User: The target is a cytidyltransferase-like protein from Micrococcales: MSKPFRHGLALGKFYPLHAGYSNLIRKALRQCDEVTVQLLVNSAETNPLKTRLTWLQQEHPNANIVAGVDDSEVDFDSPTAWDEHMRAIERLLPKPIDAAFTSNECSAELVRRLGALWVQVDPG

The starting antibody Fv is: VH: QVQLVQSGAEVKKPGASVKVSCKASGYNFNDYGISWVRQAPGQGIEWMGWINPGEGDTNYAQKVQGRVTMTTDRSTSTAYMDLRSLRSDDTAVYYCARGEIIYIVNLTPRFSIDVWGQGTTVTVSS VL: DVVMTQSPLSLPVTLGQPASISCRSSQSFLDDYSSLFLNWFQQRPGQSPRRLIYKISSRDSGVPDRFSGSGSGTDFTLKISRVEAEDVGFYYCMQSTQSPATFGGGTKVEIK

Backbone model:
């Protein structure tokens, strides 16, 4: 029996690592046939990417984890910054999604641009 | 601006070694991989290998395995390719190229190629 | 190794006319995530290569919309809808789904 969504996106920095991020990913895994977890890092960050990836791998072996760089400006009111942010996300998506699982920071603009249903998850 | 600037042209004899440098700027050097490729005169493009500056991992094409060493200096954001035991068929333009490090499905990282250096001509002749 | 076979090897075109370049892989891109690693590059005379297309069909930043990519499985195509003088040069497909990364043999586009 298929789940309500075929392909879900869980997006975040996943730092600092805590149970709220695992809850977001587990909710996606319960509702989607396939889940892509995108770890998008800014090149200026000093936080270890490898540690975050290792943790995600160990905690969620059934998720498709994809990581890459997103150097776009963090300005949710800037259309130009959103265009760049969306290019980074779309670059790491091999196929369309029908649900996005986020904690508030990804906003309704993300969902509108992706053409997906928004599932907001409390990170705490 | 992302930029890769390579060292200058080299003329070598068979049996010698060459070390080509690739200075990166405009991005965080540790977050992207560096591939080395070469293009012999009038020929296509051959991938030689890559290095992950953040982890130090390398992967070499079998055709050059045993003769190539790829290293980085994180403090200068510079990648190096050392090719030993040169032969005349190593004559080529050598490129460094940046690529995203992409992790997929619990597997070893994969690399893309997005930005290329200007190339370094290496001529091997007796 | 995944072998990438391009055709034609030489493609003389009239200015303003379309051009089409084929790239065939020796192994099928069955995994959806493998599509992330099918790219096209342009090398103008005397220059280093420049990425045109990533992920089979996505244009890189600053690439004119006359360039488009398509394909699936083993068959991939780069199209130039109306060839301009600046489009002269070599075009290469590349896969990096498996090590070693491999390039097609190249297609020389020239104005006739």
């Amino acid at each position: 029996m298929s789940k309500p969504f075929r392909h879900g996106l869980a997006l975040g920095k996943f730092y600092p690592l805590h149970a709220g991020y695992s809850n977001l990913i587990r909710k996606a895994l319960r509702q989607c046939d396939e889940v892509t977890v995108q770890l998008l890092v800014n090149s200026a960050e000093t936080n270890p990417l490898k540690t975050r990836l290792t943790w995600l791998q160990q905690e969620h072996p059934n998720a498709n984890i994809v990581a890459g760089v997103d150097d776009s400006e963090v300005d949710f009111d800037s259309p130009t910054a959103w265009d760049e942010h969306m290019r980074a996300i779309e670059r790491l998506l091999p196929k369309p999604i029908d649900a996005a699982f986020t904690s508030n920071e990804c906003s309704a603009e993300l969902v509108r641009r992706l053409g997906a249903l928004w599932v907001q998850v409390d990170p705490g | 601006q992302v930029q890769l600037v390579q060292s200058g042209a080299e003329v070598k004899k068979p049996g010698a070694s060459v070390k080509v440098s690739c200075k990166a700027s405009g991005y965080n050097f540790n977050d992207y991989g560096i591939s080395w490729v070469r293009q012999a005169p009038g020929q296509g493009i051959e991938w030689m290998g890559w290095i992950n500056p953040g982890e130090g991992d390398t992967n070499y094409a079998q055709k050059v395995q045993g003769r190539v060493t790829m290293t980085t200096d994180r403090s200068t954001s510079t990648a190096y390719m050392d090719l030993r035991s040169l032969r005349s068929d190593d004559t080529a333009v050598y490129y460094c190229a940046r690529g995203e490090i992409i992790y997929i499905v619990n597997l070893t990282p994969r690399f893309s190629i997005d930005v290329w250096g200007q190339g370094t001509t290496v001529t091997v002749s007796s | 190794d995944v072998v990438m076979t391009q055709s034609p090897l030489s493609l003389p075109v009239t200015l303003g006319q379309p051009a089409s370049i084929s790239c065939r892989s020796s192994q099928s891109f069955l995994d959806d995530y493998s599509s992330l690693f099918l790219n096209w590059f342009q090398q103008r005379p005397g220059q280093s290569p420049r990425r045109l297309i990533y992920k089979i069909s996505s244009r890189d930043s600053g690439v004119p919309d006359r360039f488009s990519g398509s394909g699936s499985g083993t068959d991939f195509t780069l199209k130039i809808s109306r060839v301009e003088a600046e489009d002269v040069g070599f075009y290469y497909c590349m896969q990096s789904t498996q090590s070693p990364a491999t390039f097609g043999g190249g297609t020389k586009v020239e104005i006739k």

Where do they meet?

Advisor: The target's site combines helical residues (Leu49, Lys50, Leu53, Gln57, Glu90 to Leu92), strand residues (Thr36, Asn64 to Val69) and loop residues (Ser43, Asp71, Leu93, Pro94). Numbering runs sequentially along each chain, without an antibody scheme. All structures and substitution effects here are computed, not measured. Each variant is compared with the parent, the best design so far.

User: Light-chain Tyr33 hydrogen-bonds to target Thr36 and rests on Asn64, Val66 and Pro94; light-chain Lys55 bonds to the target backbone at Glu90 and Leu93. Should I worry about Tyr33→Ile/Lys55→Asp?

Advisor: Yes, binding is predicted to worsen, and no reliable pose emerges. Isoleucine lacks the broad ring and aspartate cannot donate those hydrogen bonds, so either could be responsible.

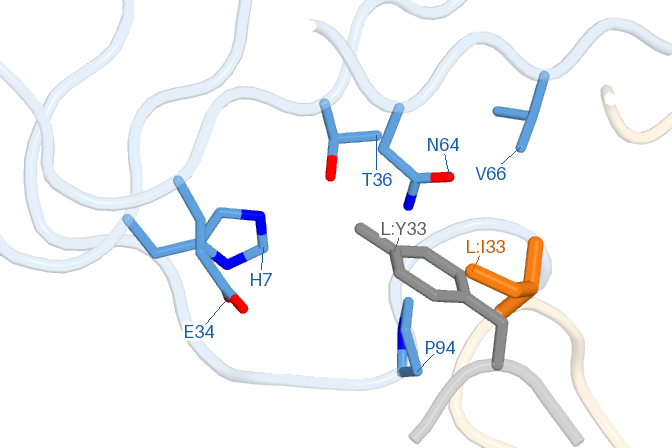
Light-chain Tyr33→Ile near target Thr36, Asn64, Val66 and Pro94, with the old side chain gray, the new one orange and the target blue. The close-ups each come from a single predicted structure, whose polar contacts are dashed; the description keeps to bonds found in a majority of the models.

User: Heavy-chain Asn106 hydrogen-bonds to target Gln57, and light-chain Tyr54 lies against target Arg91. Is Asn106→Gln/Tyr54→Asn harmful or helpful?

Advisor: Harmful, by prediction, and the placement becomes uncertain. The longer amide may misalign, or the target's arginine may miss its aromatic partner.

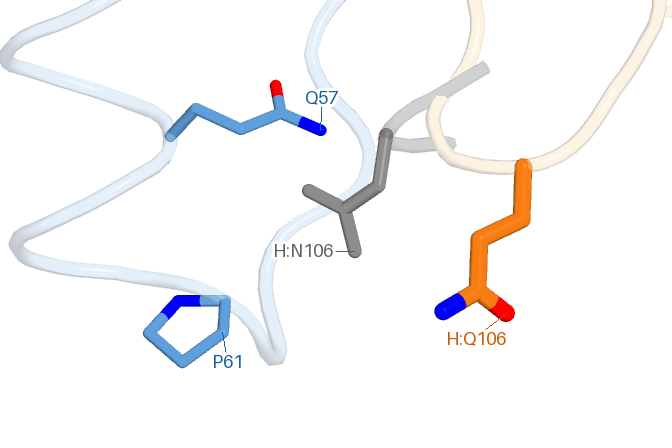
Heavy-chain Asn106→Gln with target Gln57 and Pro61.

User: Heavy-chain Leu107 grazes target Gln57. Light-chain Asp32 touches target Pro94 and forms a salt bridge with Lys95, but sits near Glu34. Does Leu107→Thr/Asp32→Ser weaken binding?

Advisor: No, predicted binding is stronger, and this becomes the parent. Thr107 makes no lasting contact, while Ser32 only brushes target Glu34, Asn64 and Pro94. The pose shifts: heavy-chain Asn30 gains hydrogen bonds to target Ser43 and Asp71, and heavy-chain Glu100 loses its salt bridge to target Arg91. Relieving repulsion from Glu34 may help, though neither substitution is tested alone.

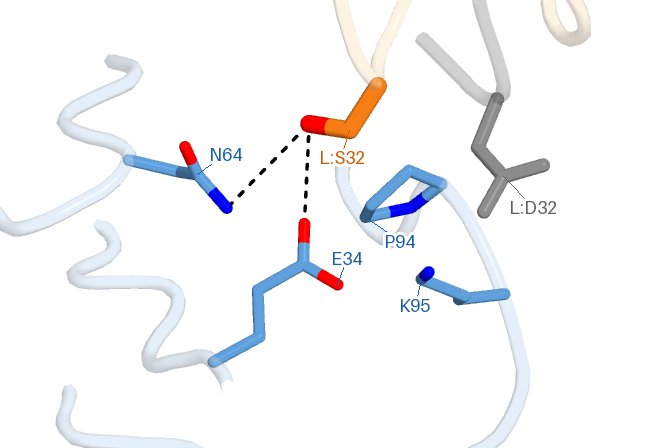
Light-chain Asp32→Ser with target Glu34, Asn64, Pro94 and Lys95.

User: Heavy-chain Ile102 sits against target Val66 and Leu92. Could Ile102→Leu wreck binding?

Advisor: Yes, it is predicted to be far worse, with no dependable pose. Both side chains are equally large and hydrophobic, so the fit probably depends on isoleucine's branching next to the backbone.

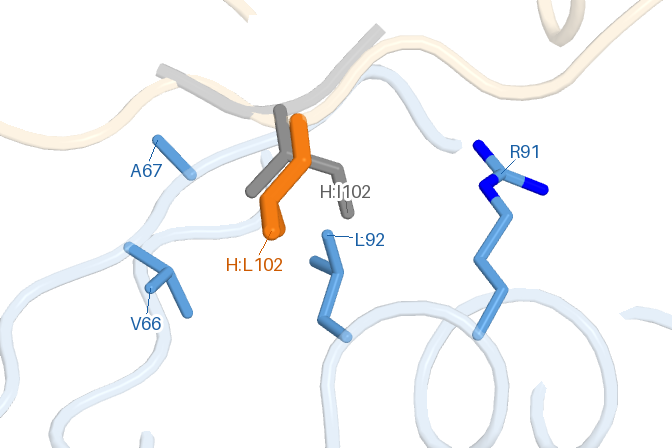
Heavy-chain Ile102→Leu with target Val66, Ala67, Arg91 and Leu92.

User: Heavy-chain Ile101 skims target Ala67 and Gly68, and light-chain Ser35 skims target Pro94. Does Ile101→Phe/Ser35→Asn hurt or help?

Advisor: It hurts badly in the prediction, leaving the complex without a settled arrangement. Such slight contacts don't explain that; the larger side chains might disturb the binder's loops.

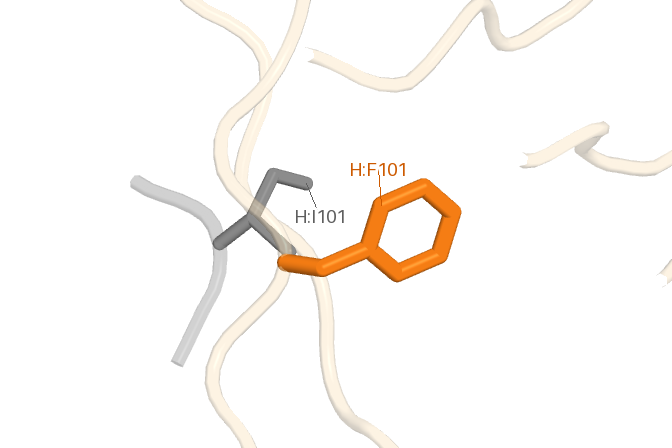
Close-up of heavy-chain Ile101→Phe.

User: Light-chain Tyr33 covers target Asn64, Val66 and Pro94, and light-chain Leu36 also meets Pro94. Does Tyr33→His/Leu36→Gln make a weaker binder?

Advisor: Yes, a much weaker one is expected, with no convincing placement. Both substitutions add polarity against a largely nonpolar patch, a plausible shared cause.

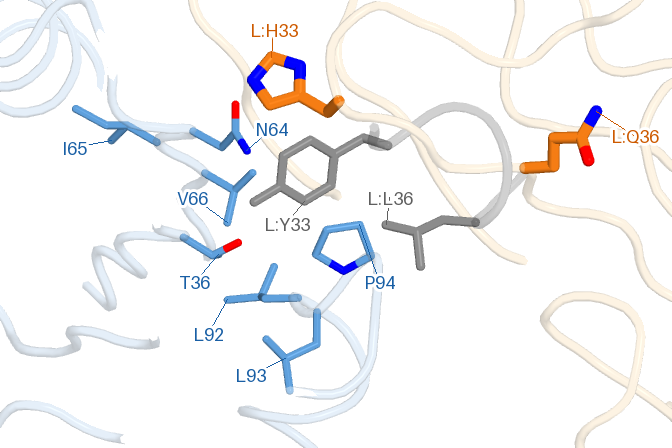
Light-chain Tyr33→His/Leu36→Gln with target Asn64, Val66, Leu92 and Pro94.

User: Heavy-chain Tyr103 contacts target Leu49 and Ala67, with a backbone-to-backbone hydrogen bond to Ala67. Should I fear Tyr103→Leu together with light-chain Tyr33→Pro, on that Val66 and Pro94 patch?

Advisor: Yes, predicted binding falls sharply and the pose is unresolved. Two rings disappear, and proline may also bend the light-chain loop, so the blame can't be divided.

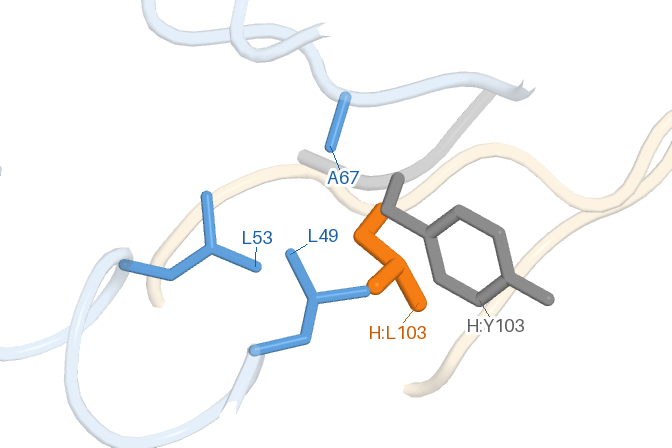
Heavy-chain Tyr103→Leu with target Leu49, Leu53 and Ala67.

User: Is heavy-chain Ile102→Pro, at the contact with target Val66 and Leu92, harmful or helpful?

Advisor: Very harmful in the model, which finds no trustworthy pose. Like leucine, proline probably cannot reproduce isoleucine's shape, and it also restricts the backbone.

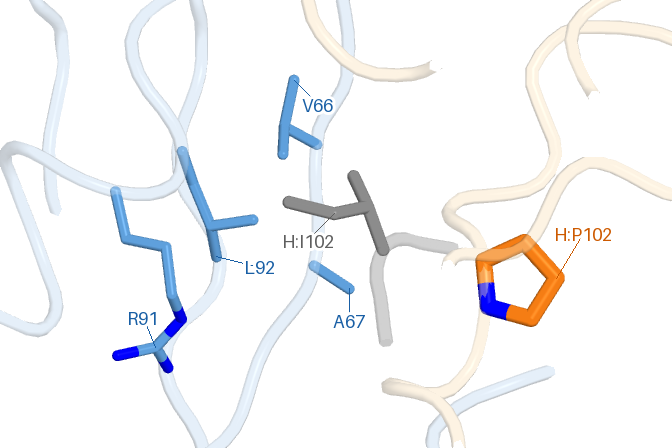
Heavy-chain Ile102→Pro with target Val66, Ala67, Arg91 and Leu92.

User: Heavy-chain Asp31 bonds to the backbone of target Asp71, close to the negative charges of Asp70 and Asp71. Does Asp31→Tyr weaken binding?

Advisor: No, predicted binding is about unchanged, so the parent stays. Tyrosine lies against target Val41, Ser43 and Val69 and bonds to the Glu45 backbone. However, the pose moves and heavy-chain Asn30 loses its hydrogen bonds, so gains and losses may cancel.

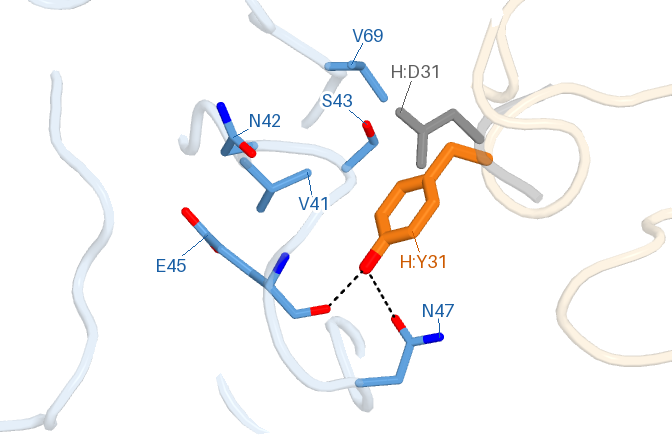
Heavy-chain Asp31→Tyr with target Val41, Ser43, Glu45 and Val69.

User: Take heavy-chain Asp31 beside those target aspartates, and light-chain Tyr33 on target Asn64, Val66 and Pro94. Might Asp31→Leu/Tyr33→Phe ruin things?

Advisor: No, the pair should enhance binding, and it is carried forward. Leu31 meets target Ser43, Val69 and Asp71, while Phe33 keeps the ring's contacts and adds Thr36 and Ile65. Heavy-chain Glu100 regains its salt bridge, although heavy-chain Asn30 loses its bonds. Less repulsion and better nonpolar packing may both contribute.

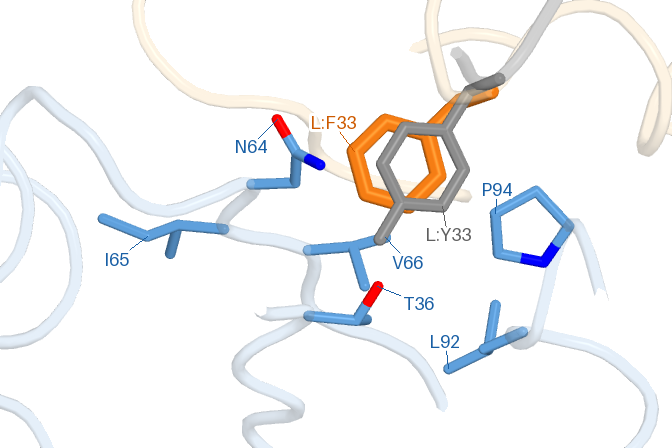
Light-chain Tyr33→Phe with target Thr36, Asn64, Ile65, Val66 and Pro94.

User: Heavy-chain Leu31 now touches target Ser43, Val69 and Asp71, and heavy-chain Val105 touches target Leu53, Gln57 and Ile65. Is Leu31→Tyr/Val105→Ile harmful or helpful?

Advisor: Harmful, according to the prediction. Tyr31 trades the target's Asp71 for a bond to the Glu45 backbone, while Ile105 loses Leu53 and only grazes Gln57 and Ile65. Either side chain may be too bulky to seat as well.

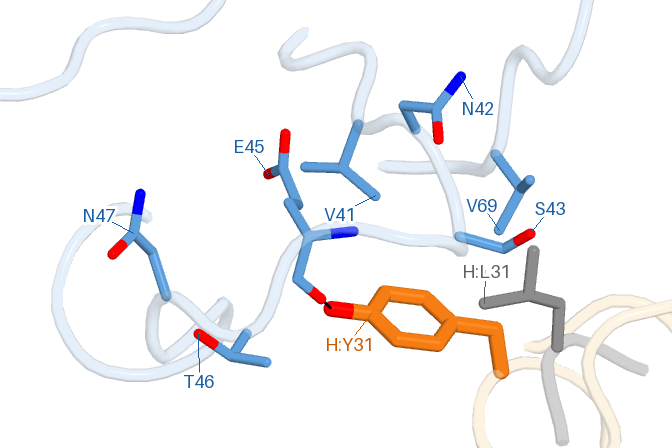
Heavy-chain Leu31→Tyr with target Ser43, Glu45 and Val69.

User: Does heavy-chain Val105→Pro alone, against target Leu53, Gln57 and Ile65, make a weaker binder?

Advisor: No, a stronger one is predicted, and it becomes the parent. Proline keeps all three contacts, though heavy-chain Asn106 no longer leans on target Gln57. The contacts don't explain the gain; the compact ring may hold the loop in a suitable shape.

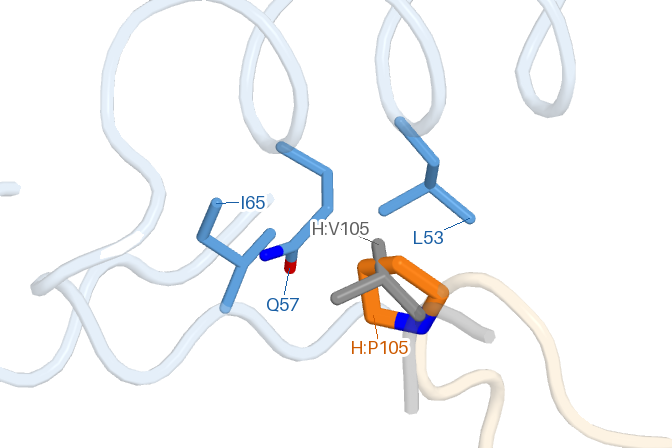
Heavy-chain Val105→Pro with target Leu53, Gln57 and Ile65.

User: Heavy-chain Glu100 forms a salt bridge with target Arg91, while light-chain Pro100 has no stable target contact. Should Glu100→Phe/Pro100→Thr worry me?

Advisor: No, it seems to leave predicted binding alone, and isn't kept. Thr100 stays clear of the target. Phe100 still lies against Arg91, where contact between ring and cation might offset the lost salt bridge.

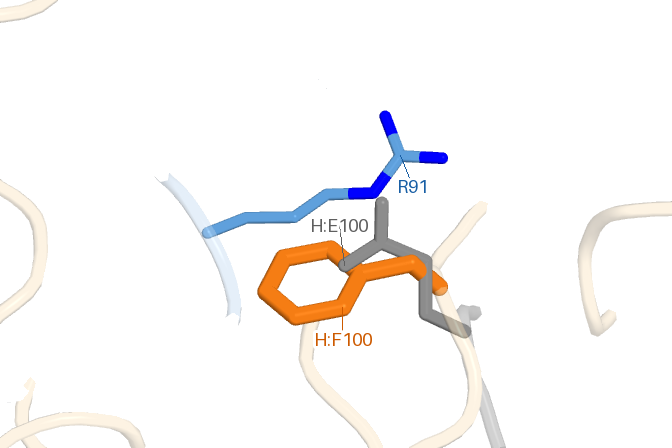
Heavy-chain Glu100→Phe with target Arg91.

User: Heavy-chain Tyr103 rests on target Leu49 and Ala67 and pairs with the Ala67 backbone. Does Tyr103→Met harm or help?

Advisor: Neither; it is modelled as roughly neutral, and tyrosine stays. Methionine keeps the backbone bond and reaches target Leu49, Lys50 and Leu53, suggesting that a flexible hydrophobic chain can replace the ring.

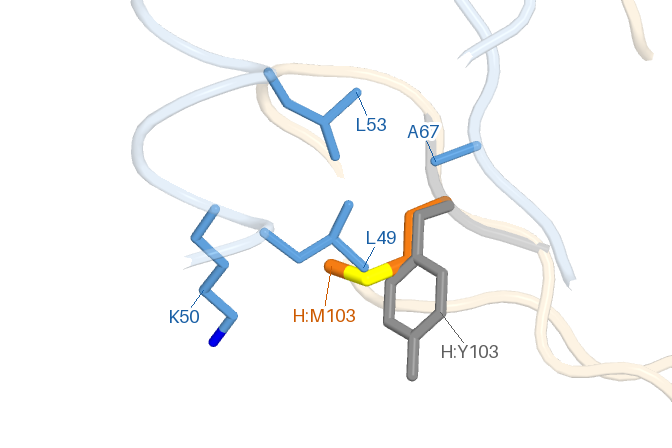
Heavy-chain Tyr103→Met with target Leu49, Lys50, Leu53 and Ala67.

User: Light-chain Ala101 has no regular target contact, and heavy-chain Glu100 pairs with target Arg91. Does Glu100→Phe/Ala101→Gly weaken binding?

Advisor: Yes, the prediction is weaker. Phe100 touches Arg91 without a salt bridge, and Gly101 stays off the target. Elsewhere, light-chain Leu36 loses target Leu92, and heavy-chain Leu31 trades target Ser43 for Asp70 and Arg91, hinting at an indirect effect.

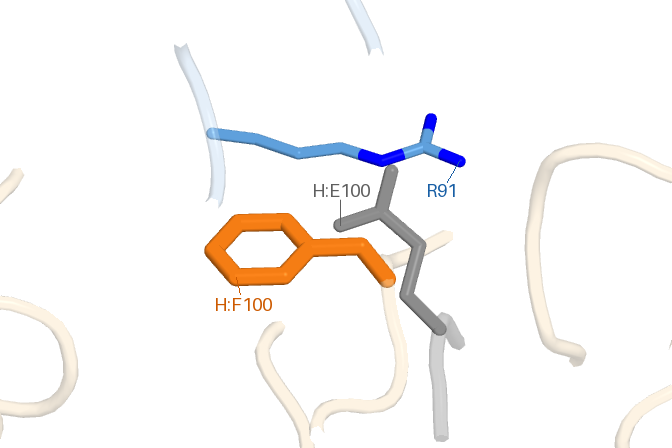
Heavy-chain Glu100→Phe beside target Arg91.

User: Is light-chain Ala101→Gly risky by itself, given that the alanine sits off the target?

Advisor: No, computed binding stays about level, and the parent stands. Glycine makes no steady contact either. Heavy-chain Asp57 gains a salt bridge to target Lys50 while heavy-chain Glu100, Tyr103 and Pro105 each lose some packing. The previous loss therefore may require both substitutions.

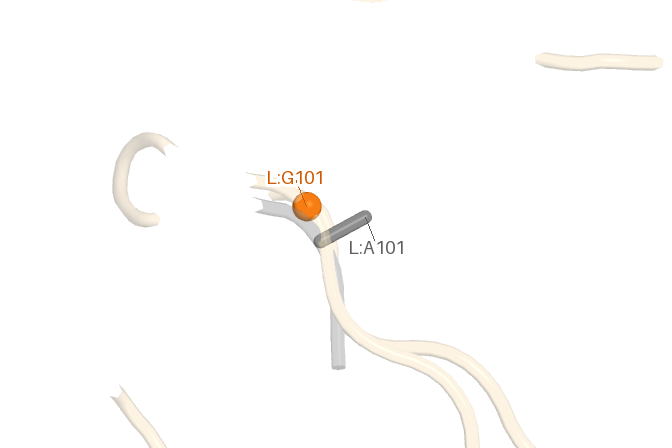
Close-up of light-chain Ala101→Gly.

User: Heavy-chain Thr108 makes no consistent target contact. Is Glu100→Phe/Thr108→Pro, which also removes the salt bridge to target Arg91, harmful or helpful?

Advisor: Neither, as predicted, so it isn't adopted. Phe100 again meets Arg91 and Pro108 stays away from the target. The salt bridge appears replaceable in some settings, though phenylalanine brings no evident gain.

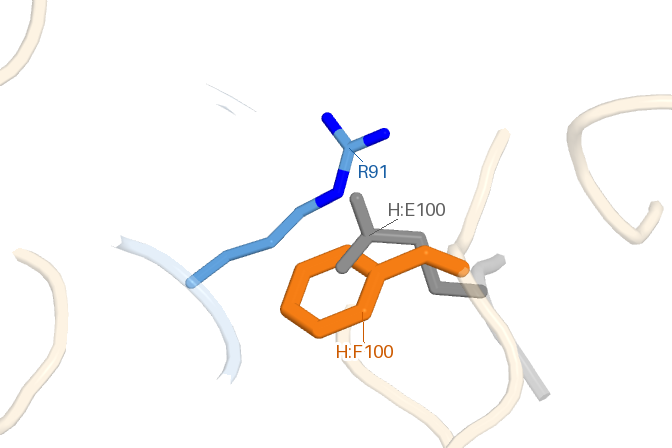
Heavy-chain Glu100→Phe against target Arg91.

User: Which design comes out best, and what does this target want?

Advisor: The best carries heavy-chain Asp31→Leu/Val105→Pro/Leu107→Thr and light-chain Asp32→Ser/Tyr33→Phe. Its predicted binding is far better than the start's, with moderate confidence in the interface.

Its sequence is: VH: QVQLVQSGAEVKKPGASVKVSCKASGYNFNLYGISWVRQAPGQGIEWMGWINPGEGDTNYAQKVQGRVTMTTDRSTSTAYMDLRSLRSDDTAVYYCARGEIIYIPNTTPRFSIDVWGQGTTVTVSS VL: DVVMTQSPLSLPVTLGQPASISCRSSQSFLDSFSSLFLNWFQQRPGQSPRRLIYKISSRDSGVPDRFSGSGSGTDFTLKISRVEAEDVGFYYCMQSTQSPATFGGGTKVEIK

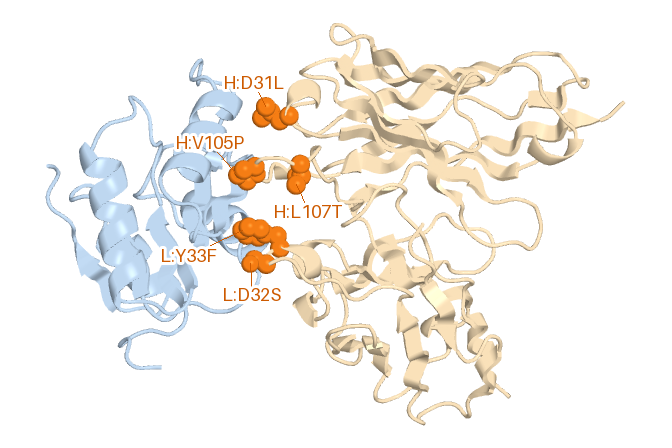
The whole final complex, with the target pale blue, the binder pale orange and the changed side chains as orange spheres.

The predictions favor a nonpolar center with well-matched shapes. In the heavy chain, that means Ile102 against target Leu92, compact Pro105 against Leu53, Gln57 and Ile65, and tyrosine or methionine at 103, bonded to the Ala67 backbone. In the light chain, Phe33 and Leu36 cover the target's patch around Val66, Leu92 and Pro94.

At the edges, they favor uncharged heavy-chain Leu31 and light-chain Ser32 near the target's acidic residues, although each arrived with another substitution. Polar contacts complete the modelled interface: heavy-chain Glu55 and Glu100 pair with target Lys50 and Arg91, and light-chain Tyr54 and Lys55 engage target Glu90.

The clearest thing to avoid is replacing heavy-chain Ile102, even with leucine. On the weaker evidence of paired substitutions, the predictions also discourage enlarging heavy-chain Ile101 or light-chain Ser35, giving up light-chain Tyr54 or Lys55, and putting polar or non-aromatic side chains at light-chain position 33.